Mutating an antibody Fv against a bacterial helix-turn-helix domain protein

Target: MAENWENRKTSPYMRPAEAAEYVRLSVSTLAQMRVEQRGPKYFKAGGRVLYRLSDLEEWVESRIYVGTGSSLPKGASN

Starting binder, with heavy (HC) and light (LC) chains each numbered sequentially: VH: QVQLKESGPGLVAPSQSLSITCTVSGLSMDEYLFNWVRQPPGKGLEWLGMILTDGHIDYNSTLKSRLSISKDNSKSQIFLKMNSLQTIDDARYYCVRFDIDGSPFDYWGQGTLVTVSA VL: QAVVTQESALTTSPGETVTLTCRSSTGAVTTGHHPNWVQEKPDHLFTGLIGATSNRVPGVPARFSGSLIGDKAALTITGAQTEDEAIYFCALWYYRDIVFGGGTKLTVL

The two are predicted to dock like this:
Amino acid sequence: MAENWENRKTSPYMRPAEAAEYVRLSVSTLAQMRVEQRGPKYFKAGGRVLYRLSDLEEWVESRIYVGTGSSLPKGASN
Amino acid sequence: QVQLKESGPGLVAPSQSLSITCTVSGLSMDEYLFNWVRQPPGKGLEWLGMILTDGHIDYNSTLKSRLSISKDNSKSQIFLKMNSLQTIDDARYYCVRFDIDGSPFDYWGQGTLVTVSA
Amino acid sequence: QAVVTQESALTTSPGETVTLTCRSSTGAVTTGHHPNWVQEKPDHLFTGLIGATSNRVPGVPARFSGSLIGDKAALTITGAQTEDEAIYFCALWYYRDIVFGGGTKLTVL
């Protein structure tokens, strides 16, 4: 199939599918993080959810040392 | 019908501040991003910055210390302020719509001419 | 800051195909630079033509197409018309900065 025009892997503004691929999570996991008010910062345009690349990078870096004990620590950098 | 209309002072004394208002009609301020762009006489285009739907701003990194962009969604207005003007800042200043799905510069106002004179 | 370079002027004739190019001082232009094209006609009439390398803005004639050719972004006008006489700017993204090229004056004789 032709590439999805909305999937902008190098754009500074990413839709949830691109953002999920960038942070190596499922789209549904990212959506659940938004519902739970945790995860990367995002904004809306015309009702659509968008992520800035720099905000995704900040979030990933804040999670580098996570991985012991229980599941993912919630609220640590939210 | 979509319209972007810039309104500015025309003439500014050196070292003073510039304020320009872009009045937007025919579209939702929540749906689009907006740019400021200028064109000095006889020269090319220079991007000044953009404002996101949530009010966050990206500035031209070389001009950032002199620029301030803001908006008022209730009035459908976008604002540009630039400090410490010199004659090098002579230009036509444009408010430009950014469509994330299309082009960052898809629809342009007619621009407003600003001249810095002693 | 990066420099974006375009031909200063090109001349073509009605019905001819002409290609304008857009080069980056930092290396090859990629889709990640989000190349886009703007047309300036007399009395400061600006319109967007192409976004995201190749996507035509709604209402732009099909004779305008965008692409990557070698290390550059390109705007191709297939079957140029006299009303296409204009100045054409490309712009490229560099992280959070957007940089315009110097513009190409296209003459159609």
């Amino acid at each position: 199939m032709a590439e999805n025009w909305e999937n902008r892997k190098t754009s500074p503004y990413m839709r949830p599918a691109e953002a999920a691929e960038y942070v190596r999570l499922s789209v549904s996991t990212l959506a659940q993080m938004r519902v739970e008010q945790r995860g990367p910062k995002y904004f809306k345009a015309g009702g659509r959810v968008l992520y800035r690349l720099s905000d995704l990078e900040e979030w990933v870096e804040s999670r580098i040392y996570v991985g012991t004990g229980s599941s993912l620590p919630k609220g640590a950098s939210n | 019908q979509v319209q972007l209309k810039e309104s500015g002072p025309g003439l500014v004394a050196p070292s003073q501040s510039l304020s320009i208002t872009c009045t937007v009609s025919g579209l939702s301020m929540d749906e689009y991003l907006f740019n400021w762009v200028r064109q000095p006489p006889g020269k090319g285009l220079e991007w000044l910055g953009m404002i996101l739907t949530d009010g966050h701003i990206d500035y031209n990194s070389t001009l950032k210390s002199r620029l301030s962009i803001s908006k008022d969604n209730s009035k459908s207005q976008i604002f540009l302020k630039m400090n410490s003007l010199q004659t090098i800042d002579d230009a036509r200043y444009y408010c430009v719509r950014f469509d994330i799905d299309g082009s960052p510069f898809d629809y342009w106002g007619q621009g407003t001419l600003v001249t810095v004179s002693a | 800051q990066a420099v974006v370079t375009q031909e200063s002027a090109l001349t073509t004739s009605p019905g001819e195909t002409v290609t304008l190019t857009c080069r980056s001082s930092t290396g090859a232009v990629t889709t990640g630079h989000h190349p886009n094209w703007v047309q300036e006609k007399p009395d400061h009439l600006f319109t967007g033509l192409i976004g995201a390398t190749s996507n035509r803005v709604p209402g732009v004639p099909a004779r305008f197409s965008g692409s990557l050719i070698g290390d550059k972004a390109a705007l191709t006008i297939t079957g140029a018309q006299t009303e296409d006489e204009a100045i054409y700017f490309c712009a490229l993204w560099y992280y959070r900065d957007i940089v315009f090229g110097g513009g190409t004056k296209l003459t159609v004789l």

All structures and effects here are computed predictions, not experimental measurements.

HC Asp101 forms salt bridges with target Arg15 and Arg48, while LC Gly32 has no steady contact. How would a mutant with HC Asp101Glu and LC Gly32Leu fare against the starting template? Likely on par. HC Glu101 keeps both bridges, suggesting that either acid serves. LC Leu32 reaches target Trp5 and Glu6 without evident benefit.

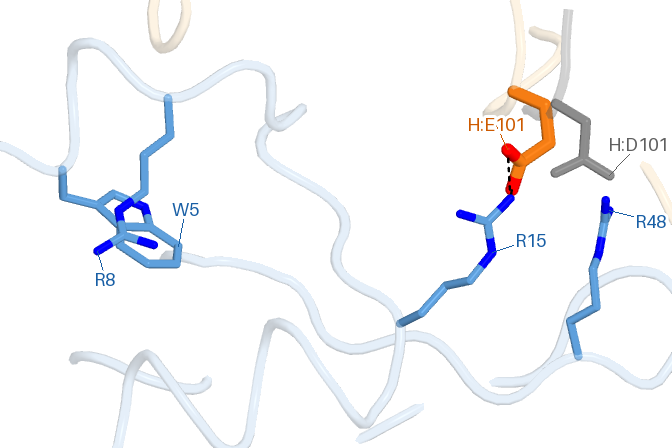
HC Asp101Glu with target Arg15 and Arg48; old side chains are gray, new ones orange and target residues blue. In every panel, a dashed line is a polar contact in that particular model; only those that persist from model to model count as bonds in the text.

HC Asp54 rests against target Phe43. How does HC Asp54Leu change predicted binding? It erodes it severely, leaving no reliable docking. Leucine might seem a natural partner for an aromatic ring, but an acid probably better suits a site near target Arg52.

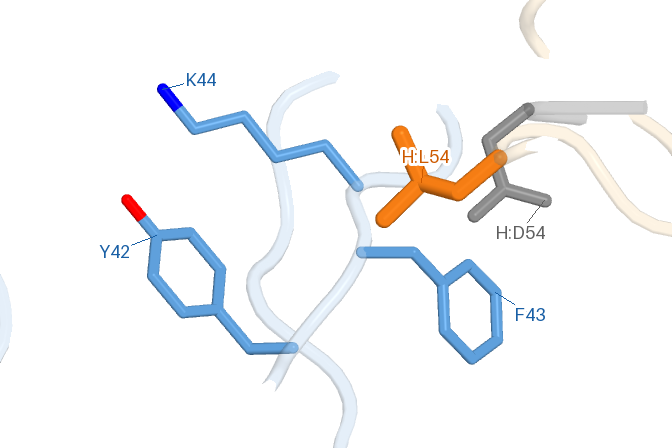
HC Asp54Leu, overlaid on the template's pose, with target Phe43.

HC Leu52 touches target Tyr13, Phe43 and Arg52, and LC Tyr95 touches target Ser54. Do HC Leu52Val and LC Tyr95Asn reduce predicted binding? No, they increase it, and this mutant becomes the template. HC Val52 retains only Phe43, and LC Asn95 has no steady partner. Electrostatics may explain the gain: HC Asp54 now pairs with target Arg52, and the like-charged LC Arg96 no longer sits close to it.

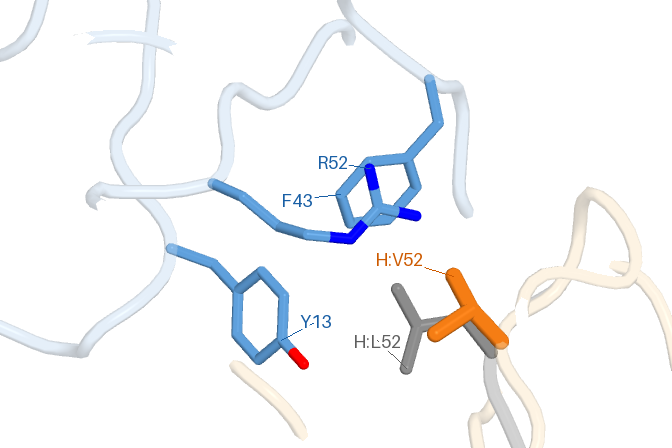
HC Leu52Val with target Tyr13, Phe43 and Arg52.

HC Thr53 hydrogen-bonds to the backbone of target Lys44 and touches Ala45; LC Thr30 has no steady contact. Is the HC Thr53Leu, LC Thr30Ile mutant a better binder? No, it is predicted to be on par. The binder shifts, and HC Leu53 lies along target Phe43 to Ala45 and Arg48 to Leu50, while LC Ile30 stays unengaged. Broader packing may offset the lost hydrogen bond and lost contacts with target Gly46.

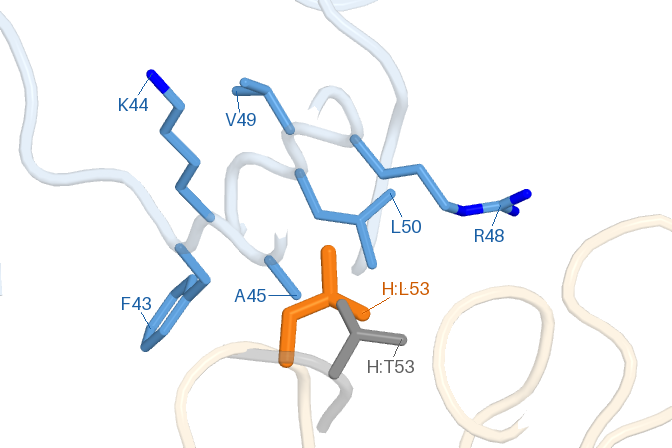
HC Thr53Leu in the mutant's pose, with target Phe43, Lys44, Ala45 and Leu50.

LC Trp93 leans on target Pro12. How does LC Trp93Phe compare with the template in predicted affinity? It falls far short, and no credible complex emerges. Proline stacks well on aromatic faces, and this one may need the full breadth of tryptophan.

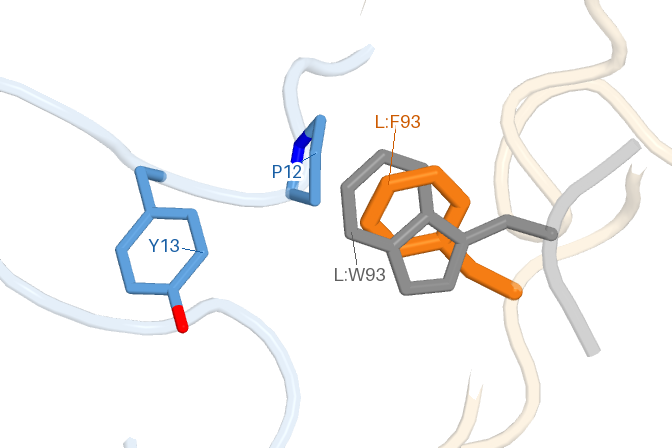
LC Trp93Phe with target Pro12 and Tyr13.

HC Asp30 shares a backbone hydrogen bond with target Gly46, and HC Thr53 holds target Lys44 and Ala45. Would you expect HC Asp30Asn with HC Thr53Asn to help engagement? No, it should hinder it badly, with no dependable pose. Losing a negative charge near a basic surface could be responsible, as could losing threonine's nonpolar methyl.

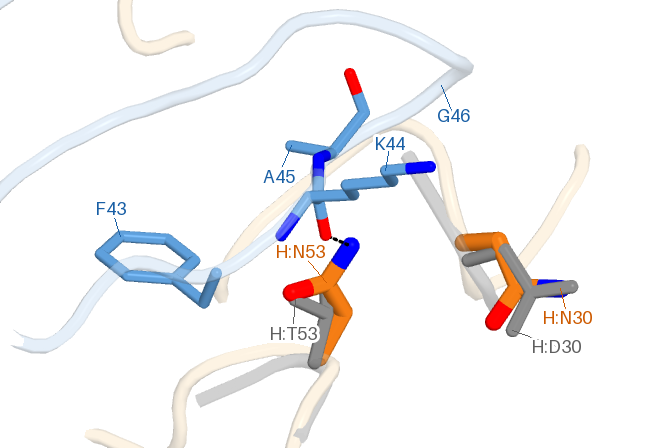
HC Asp30Asn and HC Thr53Asn with target Lys44, Ala45 and Gly46.

HC Glu31 touches target Gly46, and HC Leu33 touches target Tyr13. How would a binder with HC Glu31Asp and HC Leu33Trp fare? Likely far worse than the template. Its placement becomes uncertain. Tryptophan may crowd Tyr13, although the shortened acid could also contribute.

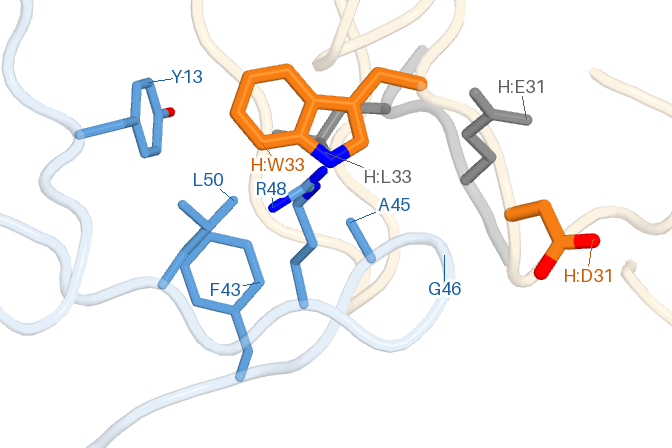
HC Glu31Asp and HC Leu33Trp with target Tyr13, Phe43 and Gly46.

HC Phe98 lies against target Tyr13, and LC His34 against target Ser11 and Pro12. What do HC Phe98Leu and LC His34Ser do to predicted binding? They erode it. Neither smaller side chain keeps a steady contact. HC Met50 and LC Trp93 now meet Tyr13, but apparently cannot make up for the two missing rings.

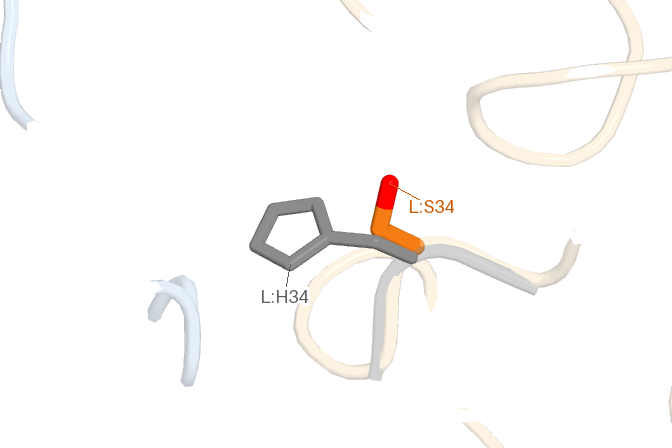
LC His34Ser in the mutant's pose, with no target residue near enough to draw.

HC Phe98 and HC Ile100 both contact target Tyr13, and the latter also meets target Phe43 and Leu50. Do HC Phe98His and HC Ile100Val reduce predicted binding? No, they increase it, and both enter the template. HC His98 keeps a ring against Tyr13 and adds a hydrogen bond to it, a plausible source of the gain, though the mutations come together. HC Val100 keeps all three partners, and HC Asp58 replaces HC Asp54 in pairing with target Arg52.

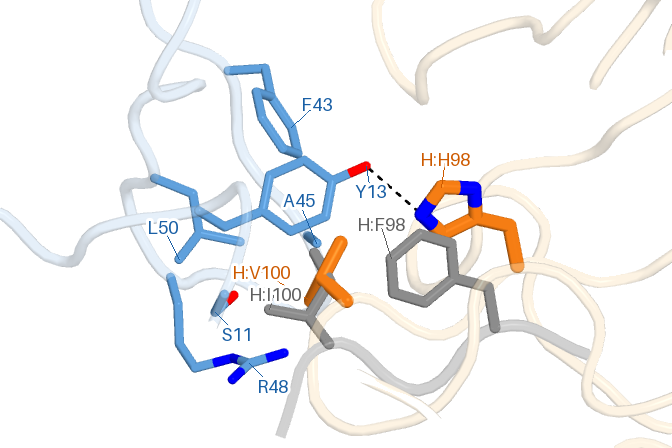
HC Phe98His and HC Ile100Val with target Tyr13, Phe43 and Leu50.

HC Asp30 bonds to target Gly46 through its backbone, and HC Asp58 pairs with target Arg52. Is the HC Asp30Gly, HC Asp58Glu mutant the better binder? No, it is modelled as poorer. Both interactions survive, and HC Glu58 adds packing on Arg52, so the contacts do not explain the decline. Glycine might loosen the loop.

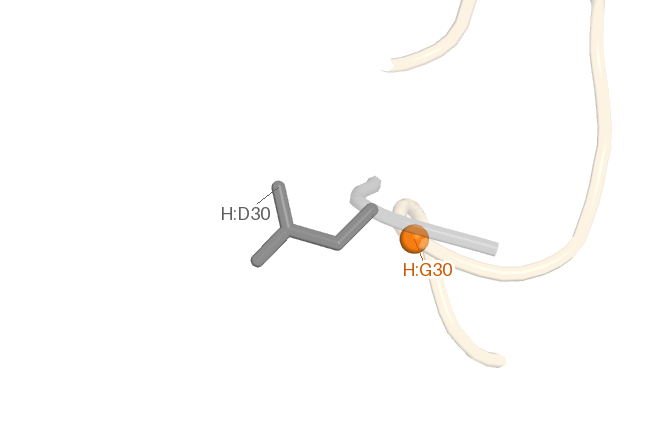
HC Asp30Gly, with no target residue near enough to draw.

LC Trp93 still rests on target Pro12. How does LC Trp93Asn compare in expected affinity? It falls short of the template. Asparagine finds no steady partner and, like phenylalanine, presumably offers the proline too little surface.

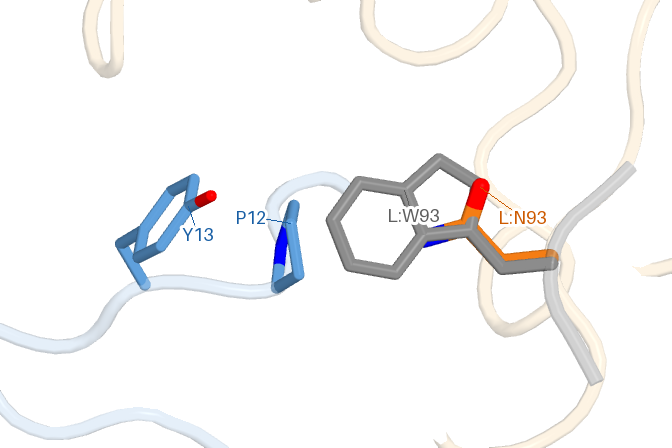
LC Trp93Asn with target Pro12 and Tyr13.

HC Val100 nestles against target Tyr13, Phe43 and Leu50, while HC Asp101 bridges target Arg15 and Arg48. Would you expect HC Val100Ile with HC Asp101Asn to help? No, it should hinder engagement. HC Ile100 loses Phe43, and neutral HC Asn101 loses both salt bridges, probably the greater cost.

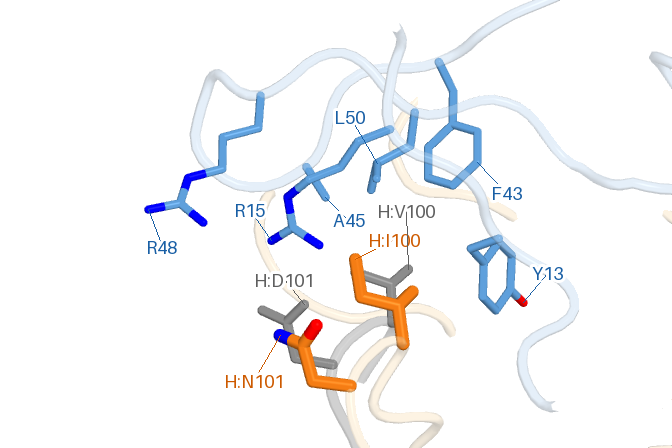
HC Val100Ile and HC Asp101Asn with target Tyr13, Arg15, Arg48 and Leu50.

HC Leu33 touches target Tyr13. LC Arg96 touches target Ser54 and pairs with Asp55 and Glu58, though it is again near target Arg52. How would HC Leu33Tyr with LC Arg96Met fare? Likely far worse than the template. No trustworthy pose remains. A bulky ring at HC 33 is again suspect, but methionine also gives up the salt bridges.

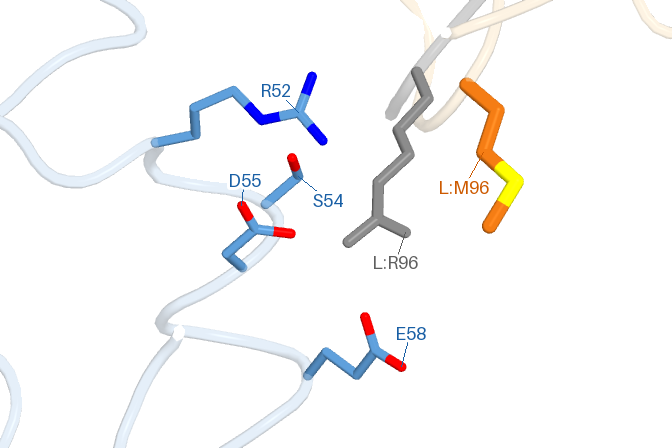
LC Arg96Met, overlaid on the template's pose, with target Arg52, Ser54, Asp55 and Glu58.

HC Asp101 pairs with target Arg15 and Arg48. How does HC Asp101Asn alone change predicted binding? It erodes it. Both bridges vanish although the side chain is nearly the same size. Since glutamate was tolerated, charge appears to matter more than length.

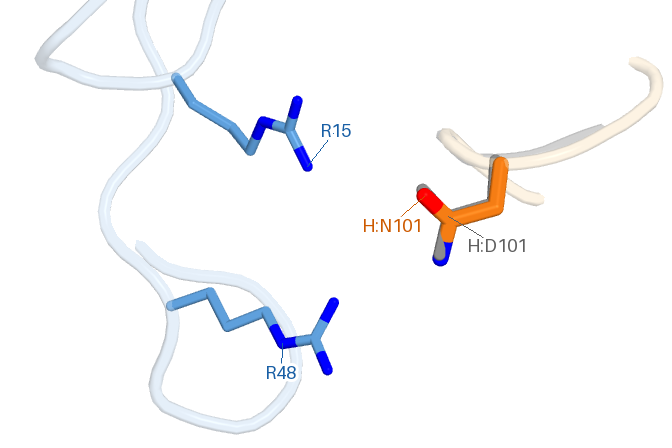
HC Asp101Asn with target Arg15 and Arg48.

HC Val52 touches only target Phe43. Does HC Val52Tyr reduce predicted binding? No, it increases it, giving a new template. The binder shifts, the tyrosine spans target Tyr13, Phe43 and Arg52, and HC Asp54 takes back the Arg52 bridge from HC Asp58. The original leucine reached the same three residues, so the benefit may come from a flat ring, suited to aromatic and arginine neighbors.

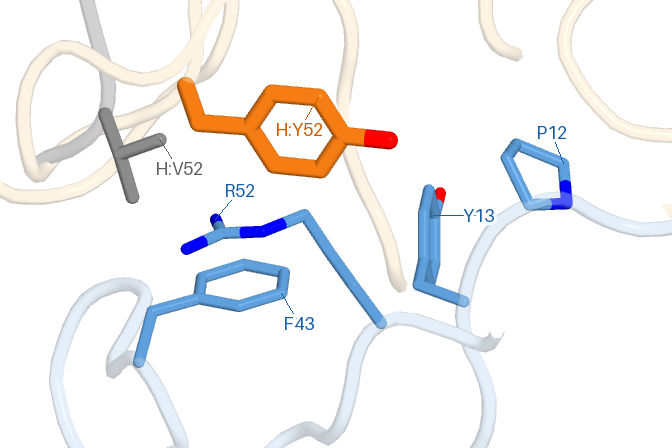
HC Val52Tyr with target Tyr13, Phe43 and Arg52.

LC His34 now has no steady contact. Is the LC His34Tyr mutant a better binder than the template? No, they are predicted to be on par. The tyrosine only grazes target Tyr13, probably too lightly to matter.

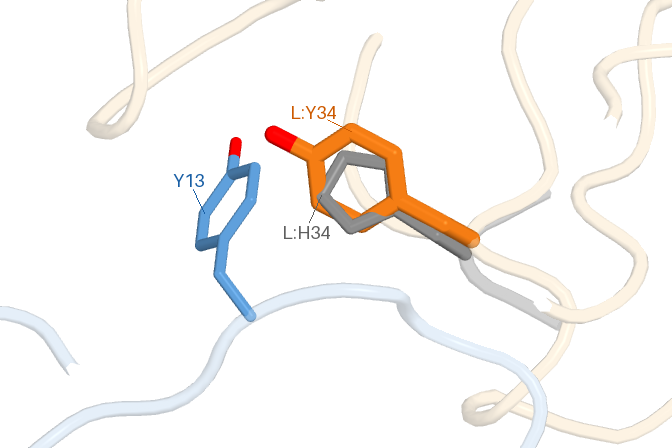
LC His34Tyr with target Tyr13.

The best design carries HC Leu52Tyr, HC Phe98His, HC Ile100Val and LC Tyr95Asn, and is predicted to bind far better than the starting antibody: VH: QVQLKESGPGLVAPSQSLSITCTVSGLSMDEYLFNWVRQPPGKGLEWLGMIYTDGHIDYNSTLKSRLSISKDNSKSQIFLKMNSLQTIDDARYYCVRHDVDGSPFDYWGQGTLVTVSA VL: QAVVTQESALTTSPGETVTLTCRSSTGAVTTGHHPNWVQEKPDHLFTGLIGATSNRVPGVPARFSGSLIGDKAALTITGAQTEDEAIYFCALWYNRDIVFGGGTKLTVL

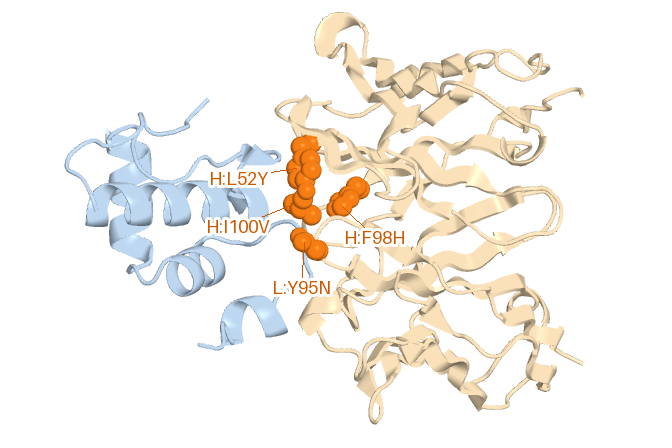
The final complex, with the target pale blue, the binder pale orange and changed side chains as orange spheres.

The predictions favor a binder that surrounds target Pro12, Tyr13 and Phe43 with well-fitted side chains: tryptophan at LC 93, tyrosine at HC 52, and a hydrogen-bonding histidine at HC 98 together with a compact valine at HC 100. They favor acids facing the target's arginines, at HC 101 for Arg15 and Arg48 and at HC 54 for Arg52. HC Asp30 and HC Thr53 hold the target backbone at Gly46 and Lys44, although leucine at HC 53 is tolerated.

The predictions argue against removing either arginine-facing charge or shrinking LC Trp93. Large aromatics at HC 33, replacing HC Asp30 or LC Arg96, and asparagine at HC 53 also look risky, but these appear only in double mutants. Added bulk at LC 30, 32 or 34 brings no evident gain.